The target is a DUF465 domain-containing protein from Skermanella aerolata.

Target sequence: MTTRSLSADQIGARLRILRDLHRRYDYAADSESGRLYPDGTRLKRLKLSRLAVKDEIAALEGRMMSNAKARTNAVMAAE

Starting binder: SEEEKEEVLEALERFKDALYRAIARLAGEPDEESEEIIDRAIPIIRMLNRFEEELEAAEDEEELDRAIARVFEMSEEDRELLERIIEEVQAQ

A model of the two together, with the target as the first chain:
């Protein structure tokens, strides 16, 4: 096992968790904003949490793309 | 040392694995306490990513020692939460 690198399976599992969490924050924020008397503090927390999850998803997607490019380059160089 | 760097990087990845496992478990049981733990876990994951970046960017032993020291400078609140989550995952 490579000590510092995540496998594609590990990245995929983390992305599934984060994408599900993003959907949950998105739904909760929509529900709160649609209430008669929305709780502004809770809504702000939900939106900040949704943003943090979105940023982490982007970071993991970037690692996945970089790993794919490195793998492709290694295969092409071996030819 | 390079061995020390690899040990810390491996520990950081284990911490992240525990955090993701806790998130997945708690997301299936939505209550106020679970939501609070998940909300606090995401910033900790991002902080651990920053530690990994600093460790990997270190070019000499002095930079590496400073990066390792920063791992131990995390806030008491964040450290307590991380330790609690790890203990719960390991106890399963």
């Amino acid at each position: 096992m490579t000590t510092r690198s995540l496998s594609a399976d590990q990245i995929g599992a983390r992305l599934r968790i984060l994408r599900d969490l993003h959907r949950r924050y998105d739904y909760a924020a929509d529900s709160e904003s649609g209430r008669l008397y929305p709780d502004g503090t809770r809504l702000k927390r939900l939106k900040l949490s949704r943003l943090a999850v979105k940023d982490e998803i982007a970071a993991l997607e970037g690692r996945m793309m970089s790993n794919a490019k490195a793998r492709t380059n290694a295969v092409m160089a071996a030819e | 040392s390079e061995e020390e760097k690899e040990e810390v990087l491996e520990a950081l990845e284990r911490f992240k694995d525990a955090l993701y496992r806790a998130i997945a478990r708690l997301a299936g049981e939505p209550d106020e306490e679970s939501e609070e733990i998940i909300d606090r876990a995401i910033p900790i994951i991002r902080m651990l990513n920053r530690f990994e970046e600093e460790l990997e960017a270190a070019e000499d032993e002095e930079e590496l020692d400073r990066a390792i020291a920063r791992v131990f400078e995390m806030s008491e609140e964040d450290r307590e939460l991380l330790e609690r989550i790890i203990e719960e995952v390991q106890a399963q």

Every structure and binding outcome here comes from computation rather than experiment.

## Positions 13 and 45

How does E13→R/I45→R in the binder affect the predicted favourability of binding? It falls sharply, so the starting design remains the incumbent, our best so far. E13 forms a salt bridge with target R14, while I45 only grazes target E56. The variant has no reliable pose, but an arginine facing R14 plausibly brings repulsion.

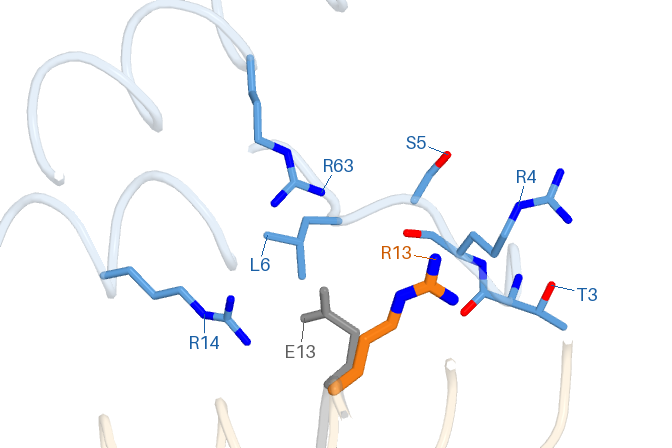
E13→R overlaid on the earlier pose near target R14 and R63, with the old side chain gray, the new one orange and target residues blue. Here and below, any dashes link polar atoms that lie close in one sampled model; the description keeps to bonds found in a majority of the models.

## Positions 13 and 17

Does E13→D/D17→Y do anything to binding? Yes, it is predicted to weaken it. Both original acids pair with target R14; one is now shorter and the other gives way to an uncharged ring. Poorer charge pairing may be responsible, though the model cannot place this variant confidently.

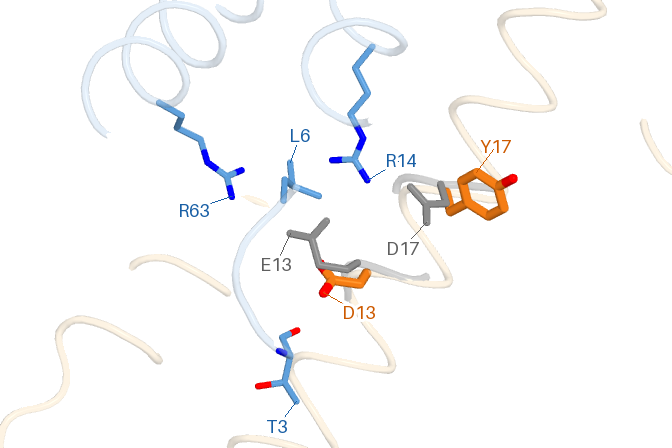
E13→D/D17→Y overlaid on the earlier pose near target L6, R14 and R63.

## Positions 16 and 42

Is K16→E/I42→F a tighter or looser binder than the incumbent? Looser, by prediction. Locally it looks attractive: E16 turns a like-charge encounter into a salt bridge with target R14, and F42 keeps target L21 and V53 while trading A52 for L18. However, binder E13 loses its own bridge to R14, so the acids may be competing.

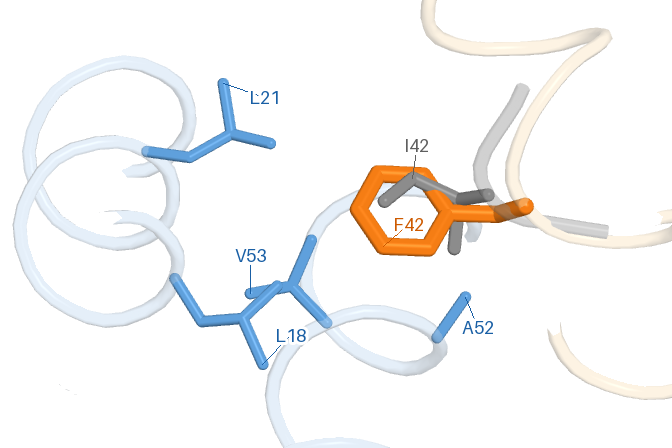
I42→F beside target L18, L21, A52 and V53.

## Positions 6, 16, 30 and 50

With E6→Q/K16→I/P30→F/R50→S, would binding stay the same? No, it is predicted to increase, making this the new incumbent. The loop proline has no lasting target contact, whereas F30 lies against target R24 and Y25. I16 removes a positive charge near target R14 and R63. Q6 barely reaches the target, and S50 makes no steady contact. Added packing and reduced repulsion could both help, but their shares cannot be separated.

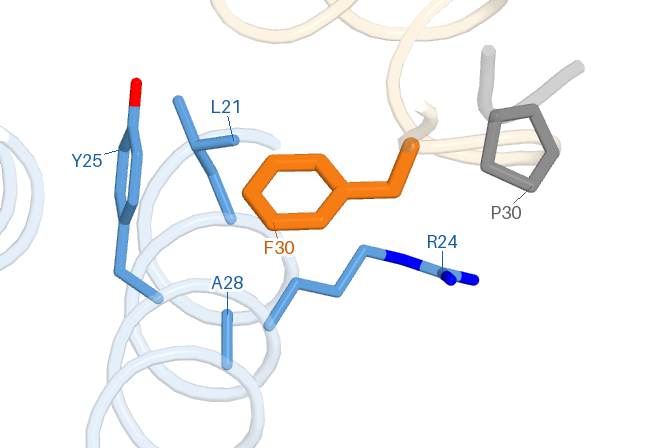
P30→F beside target L21, R24, Y25 and A28.

## Positions 23 and 38

Does I23→Y/I38→R strengthen the binder's hold? No, predicted binding gets much weaker. I23 rests on target I17, and I38 on target L21 and Y25. No dependable pose emerges, but a bulky ring and a charged side chain probably fit this greasy surface poorly.

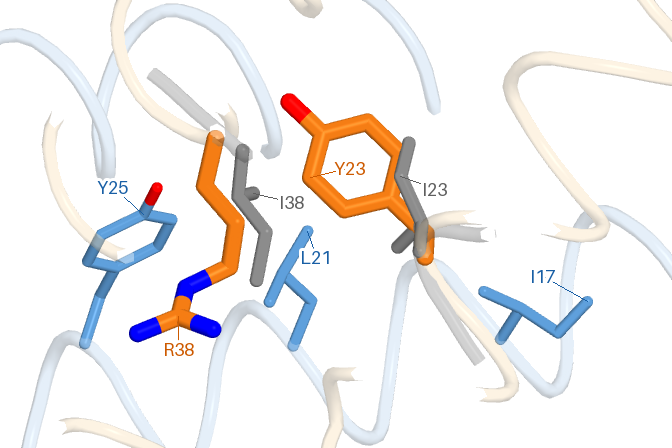
I23→Y/I38→R beside target I17, L21 and Y25.

## Positions 9 and 56

How does L9→F/E56→V bind compared with the incumbent? About equally in the model, so the incumbent stays. F9 gains packing against target R4 and S5, while V56 gives up a faint touch on R4. Elsewhere, binder I23 leaves target I17 and binder R46 loses its bridge to target D55. Gains and losses may cancel.

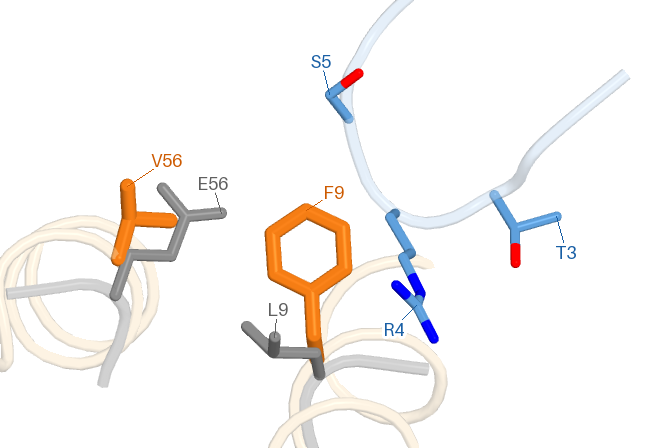
L9→F/E56→V beside target T3, R4 and S5.

## Positions 9 and 52

What does L9→A/E52→Q do to the predicted favourability of binding? Essentially nothing, and neither replacement is kept. Neither leucine nor alanine at 9 holds a steady contact, and both glutamate and glutamine at 52 merely brush target R63. In this pose, there seems little to lose.

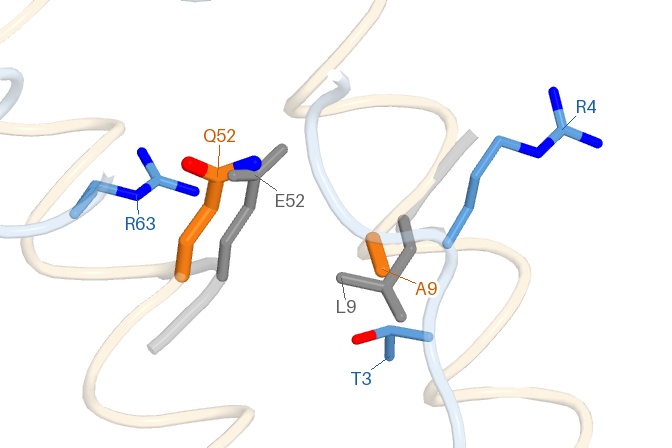
L9→A/E52→Q beside target T3, R4 and R63.

## Positions 6 and 52

Does Q6→R/E52→D change binding at all? Yes, the prediction is weaker. R6 loses glutamine's light contact with target T2 and R4, perhaps repelled by the latter. D52 gains a salt bridge with target R63, but binder E13 and I23 lose target R14 and I17, respectively. With other contacts also forming, no single cause stands out.

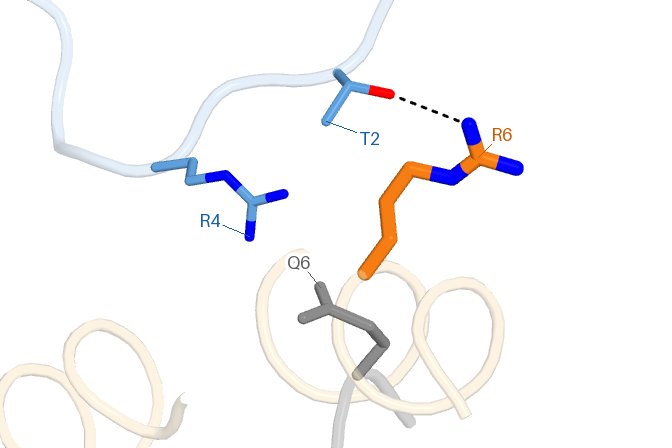
Q6→R beside target T2 and R4.

## Positions 35 and 42

Does E35→L/I42→F bind more tightly or more loosely? More tightly, the model predicts, and it becomes the incumbent. L35 exchanges a salt bridge with target R42 for packing on target Y25, while binder E32 picks up target R42 and R45. F42 spreads across target L18, L21, V53 and E56, plausibly covering that largely hydrophobic patch better than isoleucine. Since F42 also appeared in a weaker design, its companion replacement evidently matters.

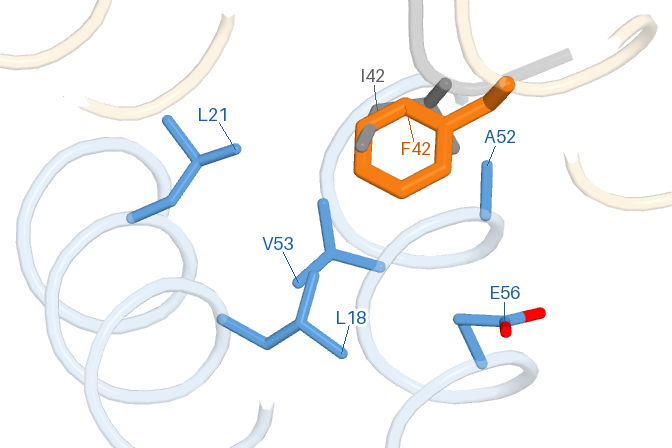
I42→F beside target L18, L21, A52, V53 and E56.

## Positions 27 and 76

Would binding be unchanged with A27→L/E76→P? No, it is expected to increase, and both replacements carry forward. A27 offers a backbone hydrogen bond to target R24; leucine instead packs against target D20, L21 and R24. Binder E32 and L35 also engage R24, and F30 shifts from target Y25 toward Y27. Position 76 makes no steady contact either way, so L27 is the likelier contributor.

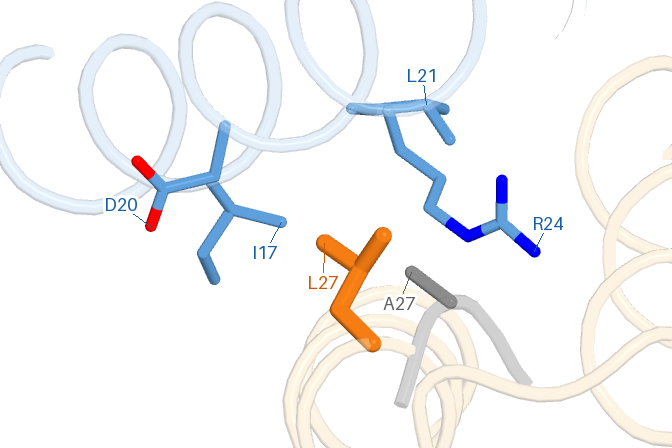
A27→L beside target I17, D20, L21 and R24.

## Positions 39 and 53

Does D39→E/E53→D tighten the binder's grip? No, modelled binding is far weaker. D39 hydrogen-bonds to target Y25, whereas the longer glutamate pairs with target R45. Neither acid at 53 has a steady contact. The short aspartate's placement may be worth more than a new salt bridge.

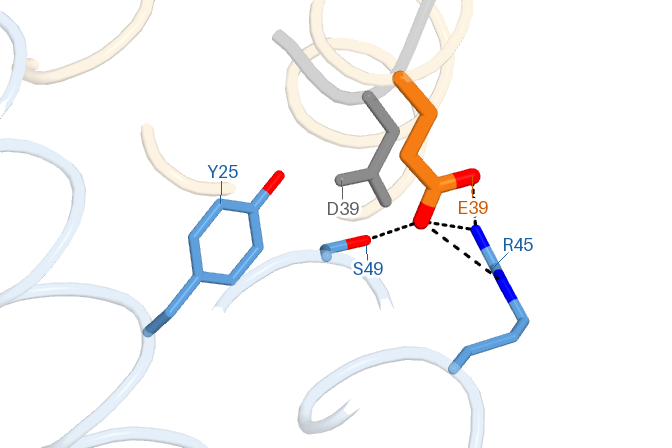
D39→E beside target Y25, R45 and S49.

## Positions 13 and 44

How does E13→M/I44→H compare with the incumbent? It is predicted to bind more tightly and takes over. M13 abandons the salt bridge with target R14 to pack on target S5 and L6. Binder I16 now leans on R14, while D17 and D39 gain hydrogen bonds to target Q10 and S49, respectively. Position 44 has no steady contact before or after. Position 13 apparently needs no acid when a flexible, nonpolar side chain finds other partners.

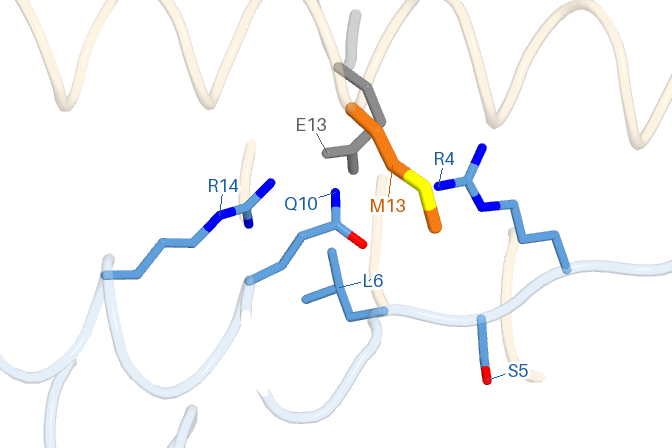
E13→M beside target S5, L6, Q10 and R14.

## Positions 42 and 46

How does F42→Y/R46→D affect binding favourability? The prediction goes down. Y42 retains most of phenylalanine's packing but loses target E56 and brings a hydroxyl to a greasy patch. R46 packs on target A52 and bridges to target E56, while D46 puts like charges together. That reversal is the likelier problem.

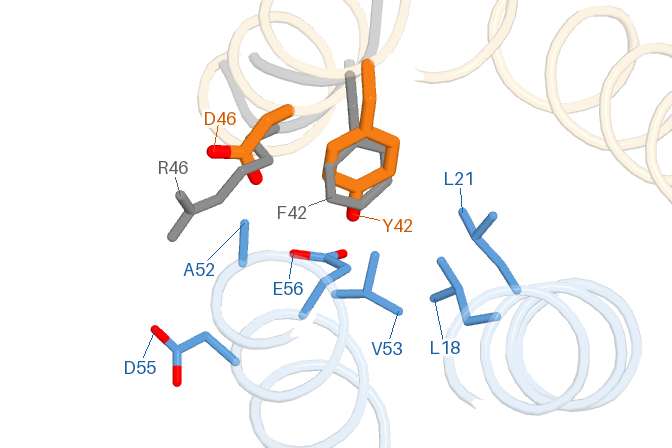
F42→Y/R46→D beside target L18, L21, A52, V53 and E56.

## Positions 30 and 52

Does F30→D/E52→A make any difference? Yes, it greatly weakens predicted binding. D30 bridges to target R24 but surrenders the ring's packing on R24 and Y27. E52, peripheral earlier, now touches target L6 and bridges target R14 and R63; alanine does none of this. Binder M13, I16 and E53 also lose contacts, suggesting a wider loosening.

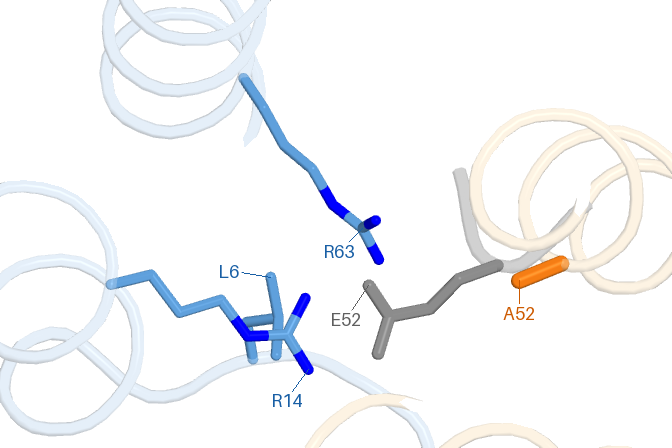
E52→A beside target L6, R14 and R63.

## Positions 10, 30, 39 and 53

Is E10→L/F30→W/D39→E/E53→D tighter or looser? Looser, according to the model. L10 only skims target R4. W30 reaches target L21 and Y25 but leaves Y27, and binder E32 and L35 lose target R24. D53 bridges to target R63, while E39 again swaps hydrogen bonds, now with target Y25 and S49, for a bridge to R45. The recurring acid replacements are suspects, though tryptophan could also contribute.

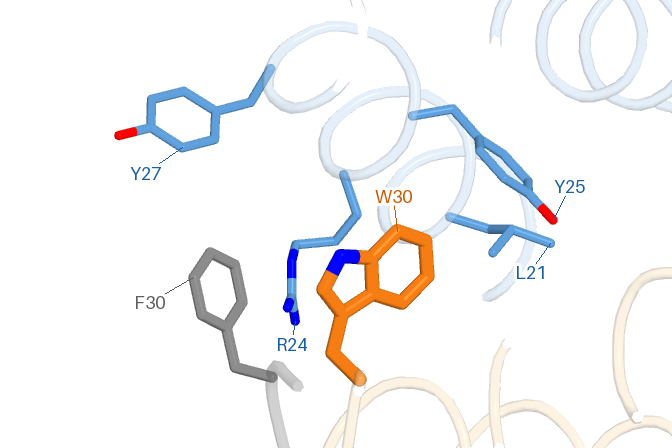
F30→W beside target L21, R24, Y25 and Y27.

## Positions 17 and 52

Would D17→N/E52→G leave binding intact? No, it is predicted to drop steeply. N17 manages a hydrogen bond to target R14 but loses the salt bridge and the bond to target Q10. G52 loses glutamate's hold on target L6, R14 and R63, and may destabilize its helix. Removing both acids from around R14 probably explains much of the decline.

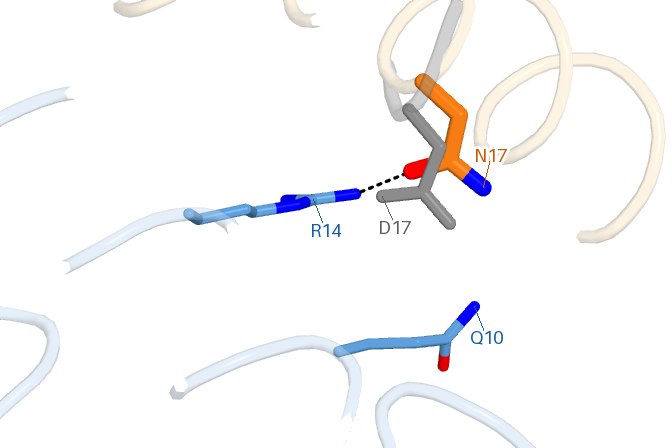
D17→N beside target Q10 and R14.

## What this target wants

The best design is the one that introduced E13→M/I44→H, predicted to bind far better than the start.

Final binder: SEEEKQEVLEALMRFIDALYRAIARLLGEFDEESLEIIDRAFPHIRMLNSFEEELEAAEDEEELDRAIARVFEMSPEDRELLERIIEEVQAQ

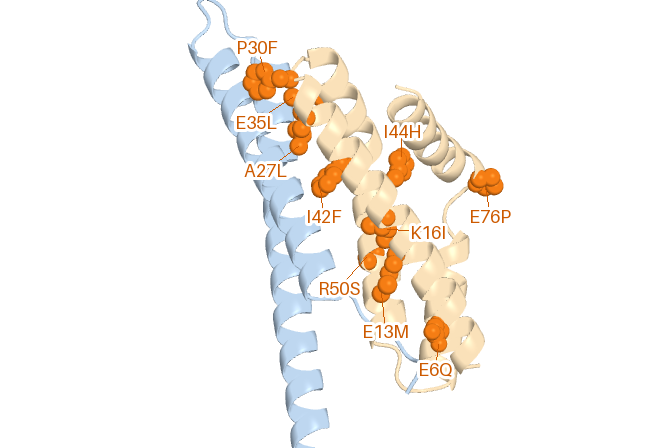
The final complex, with the target pale blue, the binder pale orange and side chains that differ from the start as orange spheres.

The predictions favor a hydrophobic centre. Binder Y20, I23, A24, I38 and F42 cover target I17, L18, L21 and V53, while L27, F30 and L35 extend the packing around target R24, Y25 and Y27. M13 adds nonpolar contact at target S5 and L6, and I16 lies against target R14.

Around that centre, they favor well-placed polar groups: binder D17 and E52 for target R14, with E52 also reaching R63; E32 for target R24 and R42; a short D39 for target Y25 and S49; and a positive R46 for target E56.

They argue against positive charge near target R14, stripping the acids from binder 17 and 52, extra bulk or charge at 23 and 38, and acids at 30 or 46. Replacements always came in groups, so these individual preferences remain inferences. A new salt bridge is no guarantee either: several designs gain one and are still predicted to bind worse.